Student: The target is a Halobacteriales protein of the haloacid dehalogenase superfamily, subfamily IA, variant 1.

Target sequence: MYDAVIFDNDGVLTYLTEIDVLERAIETTFGEFGVADPPAEDIEALHHLTIDDLEAVADSYGFDPAAFWRRRDRNAALAQQAEIRAGRKPAFDDVDVLDGLDVPVGVVSNNQAELVAYVVDYYGLDAVDVAIGRQPTLSGLRTKKPDPSMIETVRSRLGVDEPLYVGDSQSDIVAADRAGIDSAFVRRSHRRDAELSTPATHEIEDLRGLPELVEAGE

Starting nanobody sequence: EVQLVESGGGVVQPGGSLRLSCAASGFSISTAYLYWYRQAAGIERELIASIMFIMRTRYVDSVKGRFTISRDNSENTMYLQMNSLRAEDTGLYYCASSRPWDVVYIEEGMAYWGQGTLVTVSS

The predicted pose of the binder on its target:
């Protein structure tokens, strides 16, 4: 049935990053732009990954939004790499399922492109044929999931027609729907009570459920 | 303008060594995965070595232990040290790269290619 599998990263391949790590990276970025101790609402706004929030904050301080965002994403990527090296953002124990899939494998993530590349390298995800994350640019903010653009790019680079998209969030399912492909929602423990307004095609408890879905379409 | 330019190819006897270089311009190699491909006459081009963002390396079995891929980010250059060369190593050697921060192991997905440098191993 499916001629490839495309995975989200956070909550699917690796655990989520602790929010205080990301908050400290934002505080560091403010400090580099000359602002000590920014208000909590400005820190929170810069988690939302939207151009509107970025431009509002940048305007209030007189920052160039593109320059600030590039630095913010660099600092977030570096902070998360440190968490990975310290064992606080591990891969899930079922990621070796990827090695047994007899189809091309991709990754699409709203996390920083630099961090996504690091995950593939550090955890030795050798089955991954193509992985892309969000570029640290205003264009990257416009094209993040639930926009289908990154999924469409990976489908094209893999040279496939009917990939299955595997995610753990509403934005994953919506992005797959907009790309016109089927989805599998992975109900990890952090998503135990999640309710999807756009239903996934499949629901699985962990990645061990994938070989059955991929092989059924022989 | 993005360019990858290979050099260092030549004629060498079996058991000899060569060092290939791939000089990049128009982007920083520190942000990319880098690859060496080889094409023998009448055969499809094959990936033989890669070096990842954090300097992890991969090799196909036929070159493992004999070839070493490396990069010098300050020179914006990748290298392939080829030792204990054999006749079957004869071919055209290409360097290739992904776009910055993209992970691509599939030939069709490579963003940049060099023109190739010829290695001939003959007795």
């Amino acid at each position: 049935m499916y001629d490839a599998v495309i995975f989200d990263n956070d909550g699917v391949l690796t655990y989520l990053t602790e929010i205080d790590v990301l908050e400290r990276a934002i505080e560091t970025t403010f400090g580099e732009f000359g602002v000590a101790d920014p208000p909590a609402e400005d820190i929170e706004a810069l988690h939302h990954l939207t151009i509107d929030d970025l431009e509002a904050v940048a305007d209030s301080y007189g920052f160039d939004p593109a320059a600030f965002w590039r630095r913010r994403d660099r600092n977030a990527a570096l902070a998360q790499q440190a968490e990975i090296r310290a064992g606080r953002k591990p891969a899930f124990d079922d990621v070796d399922v990827l090695d047994g899939l007899d189809v091309p494998v991709g990754v699409v993530s709203n996390n920083q492109a630099e961090l996504v590349a690091y995950v593939v390298d550090y955890y030795g995800l050798d089955a991954v044929d193509v992985a892309i994350g969000r570029q640290p640019t205003l264009s990257g903010l416009r094209t993040k999931k639930p926009d289908p653009s990154m999924i469409e790019t990976v489908r094209s680079r893999l040279g496939v027609d009917e990939p299955l998209y595997v995610g753990d969030s509403q934005s994953d399912i919506v992005a797959a729907d907009r790309a016109g492909i089927d989805s599998a929602f992975v109900r990890r423990s952090h998503r135990r009570d999640a309710e999807l307004s756009t239903p996934a095609t499949h629901e699985i408890e962990d990645l061990r459920g994938l070989p059955e879905l991929v092989e059924a379409g022989e | 303008e993005v360019q990858l330019v290979e050099s260092g190819g030549g004629v060498v006897q079996p058991g000899g060594s060569l060092r290939l270089s791939c000089a990049a311009s128009g982007f920083s190699i520190s942000t990319a995965y880098l690859y060496w491909y080889r094409q023998a006459a009448g055969i499809e081009r094959e990936l033989i070595a890669s070096i990842m963002f954090i300097m992890r390396t991969r090799y196909v079995d036929s070159v493992k232990g004999r070839f070493t891929i490396s990069r010098d980010n300050s020179e914006n250059t990748m290298y392939l040290q080829m030792n204990s060369l054999r006749a079957e190593d004869t071919g055209l050697y290409y360097c290739a790269s992904s776009r910055p921060w993209d992970v691509v192991y599939i030939e069709e997905g490579m963003a940049y290619w060099g023109q190739g440098t010829l290695v001939t191993v003959s007795s």

Tutor: All the structures and outcomes here are computed predictions, and none has been tested experimentally.

Student: Numbering sequentially along each chain, what does the binder replacement Trp101Gly do in CDR3?

Tutor: It ranks far worse than the start, which remains our reference, the best design so far. Trp101 lies against the target's helical Ala113 and Glu114. Glycine has no side chain to cover that patch, which may be why the variant cannot be placed reliably.

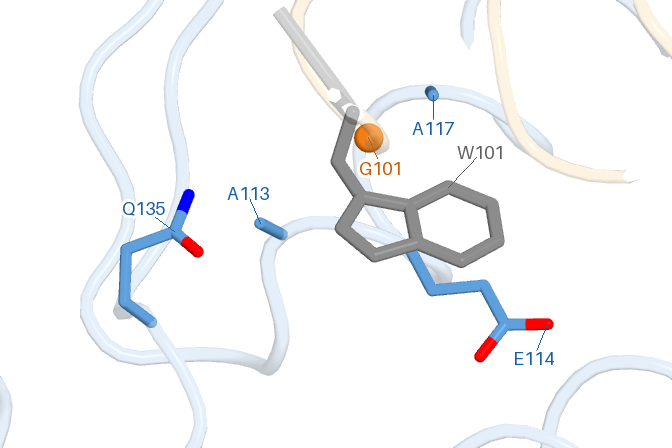
Trp101Gly near target Ala113, Glu114 and Ala117, with the old side chain gray, the new residue orange and the target blue. Each close-up shows one of several predicted models, with close polar atoms joined by dashes; the text follows the consensus of the predictions, so the two can differ.

Student: What about Tyr33Lys in CDR1?

Tutor: Predicted binding is reduced. Tyr33 touches target Ala117 and hydrogen-bonds to its backbone. The lysine variant has no dependable bound structure, but a flexible, charged chain is plausibly a poor substitute for a ring that holds its hydroxyl in position.

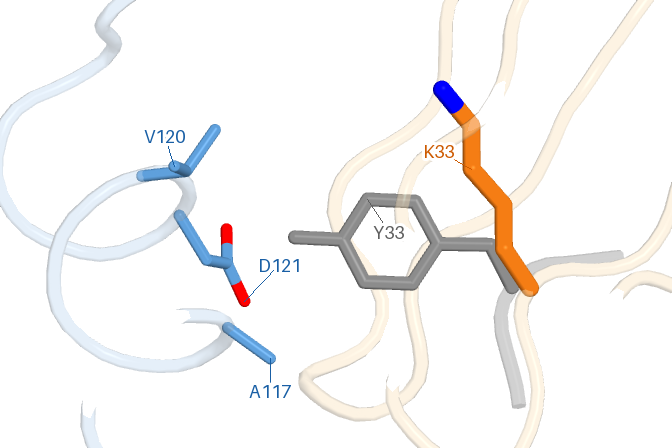
Tyr33Lys beside target Ala117, Val120 and Asp121.

Student: How does Asp102Glu in CDR3 fare?

Tutor: It ranks better and becomes the reference. Like aspartate, glutamate rests against target Ile132 and forms a salt bridge with target Arg157, against which binder Arg99 now also settles. The extra methylene may let the charges pair more comfortably.

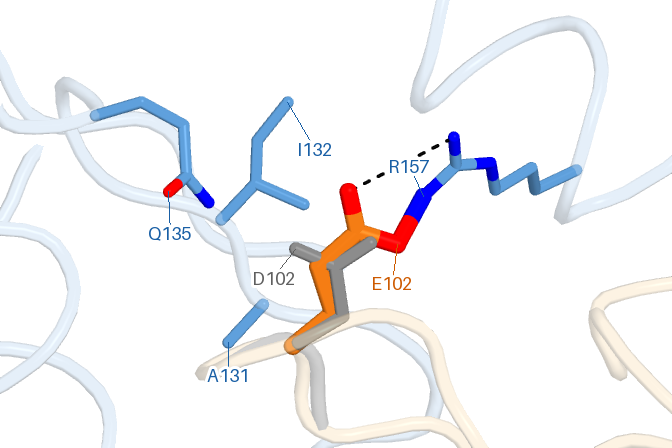
Asp102Glu with target Ile132, Gln135 and Arg157.

Student: And Phe53Tyr in CDR2?

Tutor: Predicted binding is essentially unchanged, so phenylalanine stays. The ring trades contact with target Ala117 and Tyr118 for contact with Glu114 and a hydrogen bond to its backbone. Binder Arg56 gains packing against target Asp121, while binder Arg58 loses a hydrogen bond to the backbone of target Asp126. These changes may cancel out.

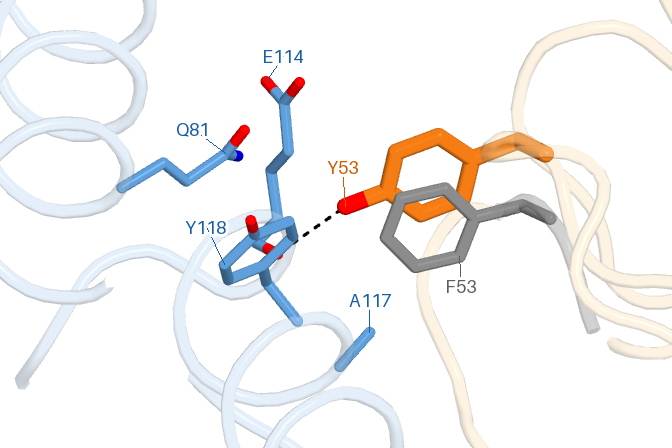
Phe53Tyr among target Glu114, Ala117 and Tyr118.

Student: What happens with Arg99Thr in CDR3?

Tutor: The calculation strongly disfavors it. Arg99 touches target Arg157, so removing a like charge might seem helpful, yet the threonine variant finds no convincing placement. The contacts do not explain this well, though the long side chain may support the loop.

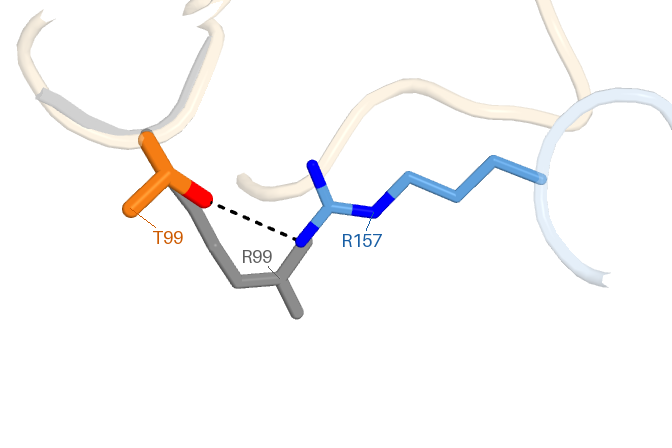
Arg99Thr opposite target Arg157.

Student: Back at position 102, what does Glu102Thr do?

Tutor: It ranks far worse. Glu102 meets target Ile132 and pairs with Arg157, whereas threonine is short and neutral. The variant's binding geometry is uncertain, but loss of the salt bridge is a likely cause.

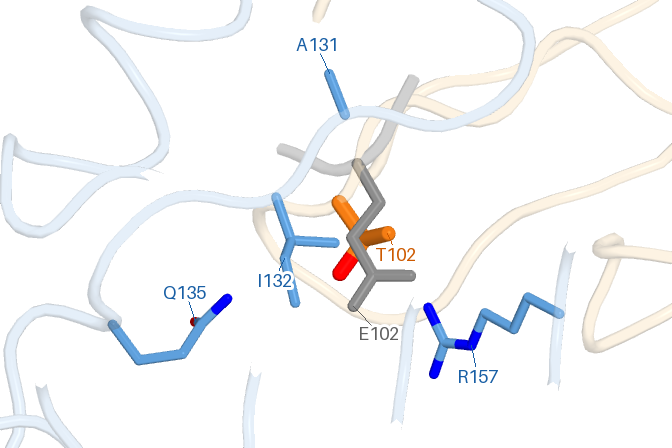
Glu102Thr near target Ile132 and Arg157.

Student: How about Met52Lys in CDR2?

Tutor: This replacement ranks worse. Lysine keeps methionine's contact with target Asp121 and adds a salt bridge to Asp126, while binder Arg99 loses its packing against target Arg157. Perhaps the new ion pair does not repay the cost of stripping water from lysine's charge.

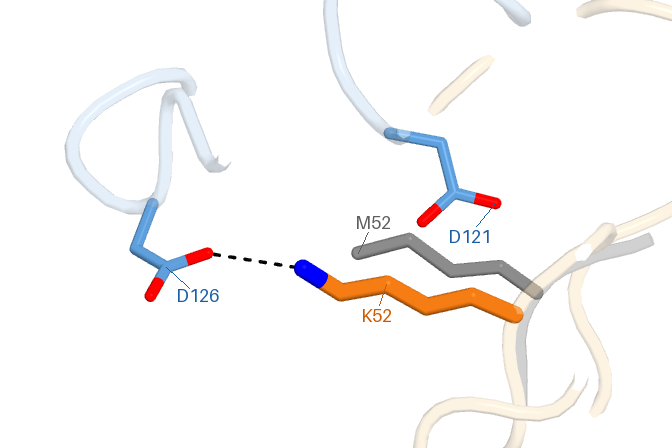
Met52Lys with target Asp121 and Asp126.

Student: What does Ile54Met do in the same loop?

Tutor: It ranks about level, and the reference keeps isoleucine. Both residues nestle against Tyr118, Asp121 and Tyr122 on the target helix and hydrogen-bond to Asp121 through their backbone. This patch seems to accept either shape of sizable hydrophobic side chain.

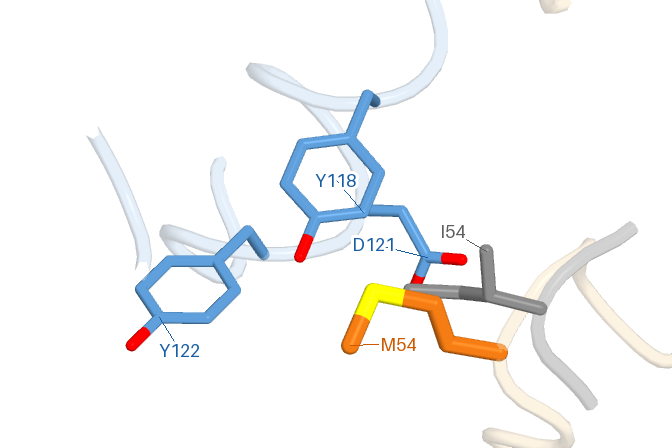
Ile54Met against target Tyr118, Asp121 and Tyr122.

Student: And the trial of Glu102Phe?

Tutor: Predicted binding is greatly reduced. A phenyl ring could in principle contact target Ile132, but it cannot replace glutamate's salt bridge to Arg157, and no reliable complex emerges. Together with threonine, this suggests that the position needs a negative charge.

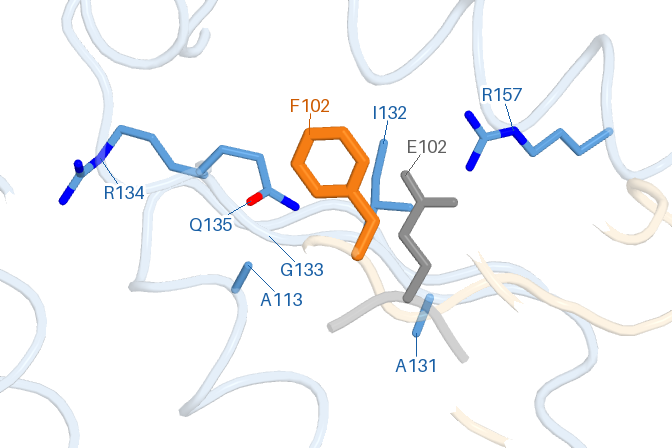
Glu102Phe, overlaid on the earlier design's pose, near target Ile132, Gln135 and Arg157.

Student: What comes of Phe53Leu?

Tutor: It ranks far better and joins Glu102 in the reference. Leucine keeps the contact with target Ala117, gives up Tyr118, and makes a backbone hydrogen bond to Asp121. Binder Tyr33 and Arg56 also gain hydrogen bonds to the backbone of Asp121. In exchange, binder Arg58 loses its salt bridge and hydrogen bond to target Asp126, and binder Arg99 its packing against target Arg157. Being smaller than phenylalanine or tyrosine, leucine may let CDR2 sit more snugly on the helix.

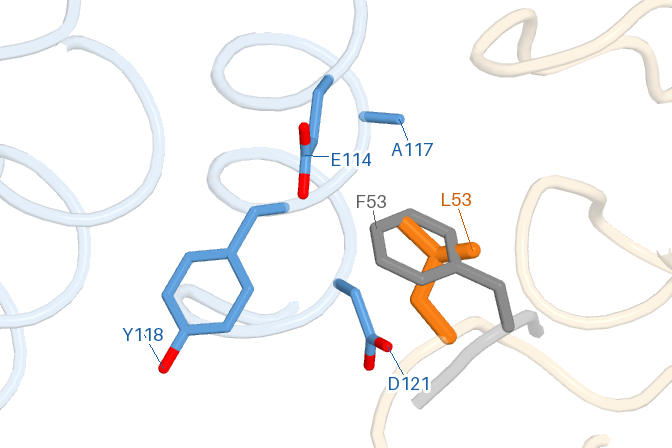
Phe53Leu beside target Ala117, Tyr118 and Asp121.

Student: How does Trp101Gly behave in this new reference?

Tutor: It ranks worse, so tryptophan stays. Where the indole covers target Ala113 and Glu114, glycine only grazes the surface. Binder Thr31, Tyr33 and Leu53 pick up contacts with target Glu114, Ala117 and Tyr118 respectively, which may partly cushion the loss.

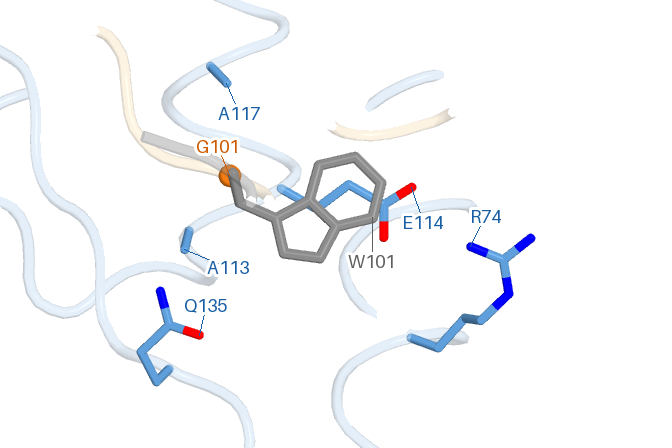
Trp101Gly with target Arg74, Ala113, Glu114 and Ala117.

Student: What about Gly109Val in CDR3?

Tutor: Predicted binding is improved, and valine is carried forward. Glycine hardly reaches target Arg157, whereas valine leans against it. Binder Ile106 also gains contact with target Val130, though binder Pro100 loses a backbone hydrogen bond to target Gln135. The added nonpolar surface probably suits the hydrocarbon stem of the arginine.

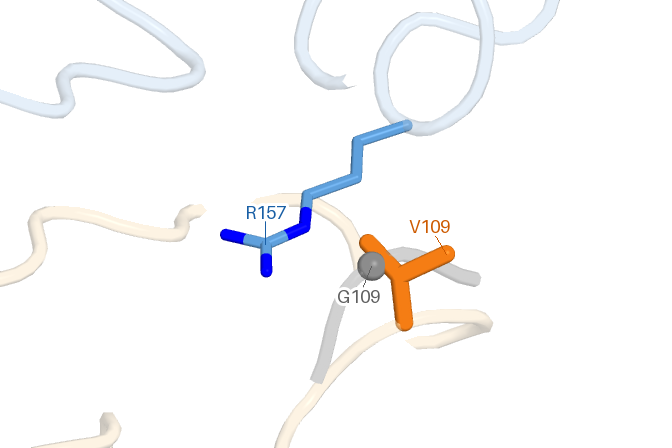
Gly109Val next to target Arg157.

Student: How does Arg58Gly in CDR2 compare?

Tutor: It is strongly disfavored by the calculation. In the reference, Arg58 touches Asp126 in a target loop without a salt bridge, and glycine makes no lasting contact. That alone hardly explains so large a drop; glycine may also loosen the binder's backbone.

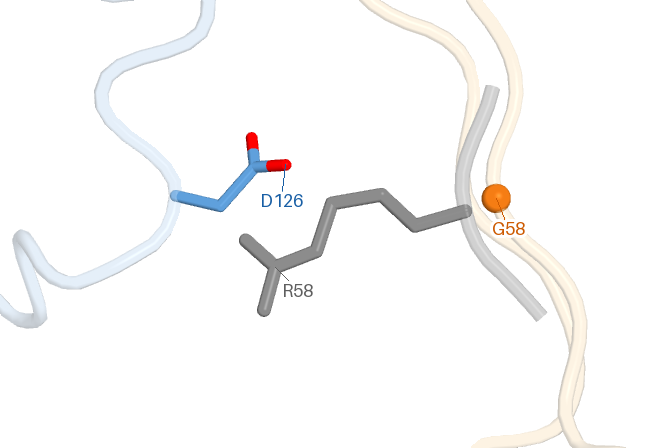
Arg58Gly near target Asp126.

Student: And Ile106Glu in CDR3?

Tutor: That ranks far worse. Ile106 fits against target Asp129, Val130 and Leu158, while the variant has no well-defined bound position. Glutamate would bring a charge to hydrophobic residues and beside another acid, a likely mismatch.

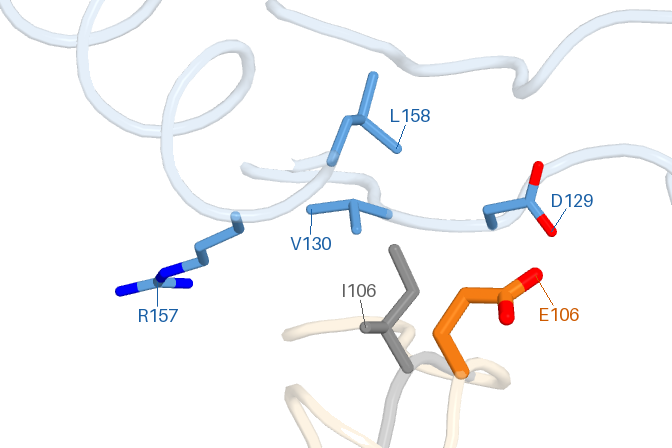
Ile106Glu among target Asp129, Val130 and Leu158.

Student: What is the effect of Ile54Ala?

Tutor: Predicted binding is reduced. The backbone hydrogen bond to target Asp121 survives, but packing against Tyr118, Asp121 and Tyr122 disappears. Alanine appears too short for the space that isoleucine and methionine both fill.

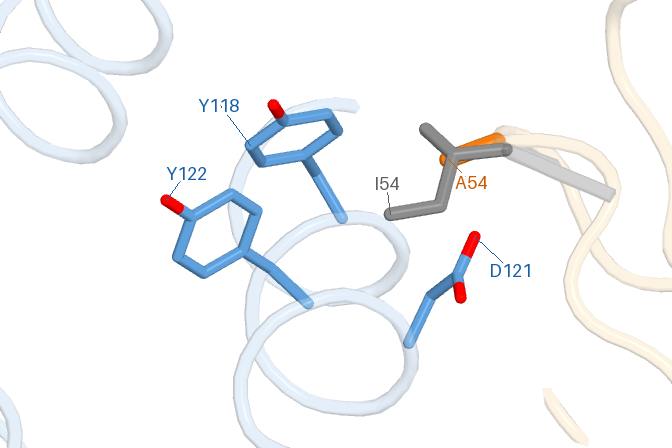
Ile54Ala facing target Tyr118, Asp121 and Tyr122.

Student: What does Arg56Gln do in CDR2?

Tutor: The variant ranks far worse. Glutamine preserves the hydrogen bond to the backbone of target Asp121 but loses arginine's salt bridges to Asp121 and Asp126. Binder Arg58 regains its bridge to Asp126, apparently too little to replace a positive charge between those acids.

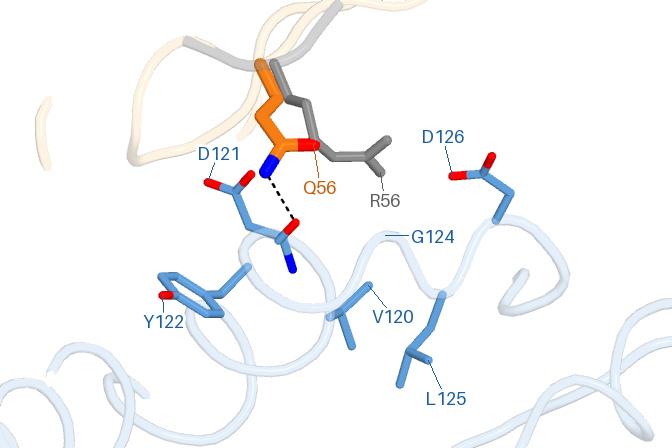
Arg56Gln with target Asp121 and Asp126.

Student: And Arg58Lys?

Tutor: Predicted binding is about unchanged, so arginine stays. Lysine only brushes target Asp126, where arginine makes fuller contact. Given the glycine result, having a long or positive side chain here may matter more than that particular contact.

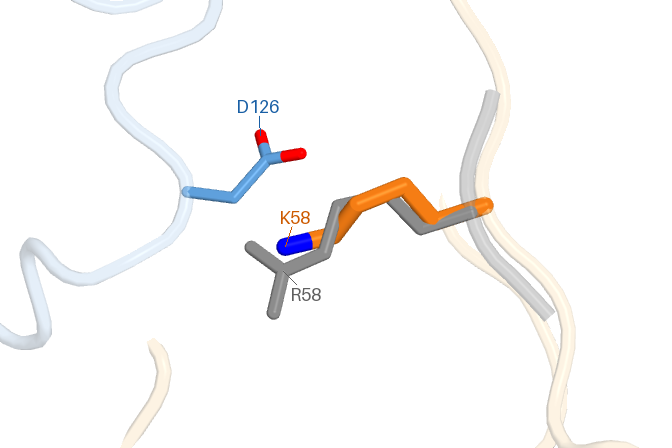
Arg58Lys beside target Asp126.

Student: Which design ranks best overall?

Tutor: The one carrying Phe53Leu, Asp102Glu and Gly109Val. It ranks far better than the start, and its interface is predicted with confidence.

Its sequence: EVQLVESGGGVVQPGGSLRLSCAASGFSISTAYLYWYRQAAGIERELIASIMLIMRTRYVDSVKGRFTISRDNSENTMYLQMNSLRAEDTGLYYCASSRPWEVVYIEEVMAYWGQGTLVTVSS

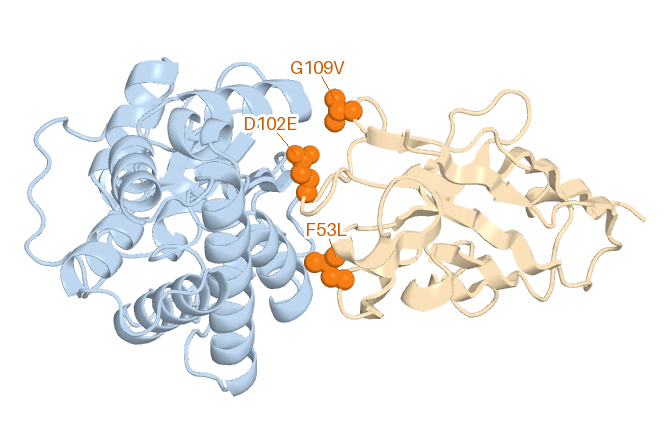
The whole final complex, with the target pale blue, the binder pale orange, and binder side chains Leu53, Glu102 and Val109 as orange spheres.

Student: So what does this target want from a binder?

Tutor: Along the target helix from Ala113 to Tyr122, the predictions favor aromatic and hydrophobic binder residues: Tyr33, Trp101, leucine over a ring at 53, and isoleucine or methionine at 54. Around target Asp121 and Asp126, they favor a positive Arg56 and arginine or lysine at 58, but methionine over lysine at 52.

Near target Arg157, they favor an acid at binder position 102, preferably glutamate, along with Val109 and, despite its charge, Arg99. Binder Ile106 supplies hydrophobic cover for target Val130 and Leu158. Binder Val103 and Tyr105 pair backbone to backbone with target Ala131 and Asp129, though no trial probes their side chains.

The predictions argue against trimming binder positions 54, 58 or 101 to tiny residues, removing the charge at 56, 99 or 102, and placing lysine at 33 or 52 or glutamate at 106.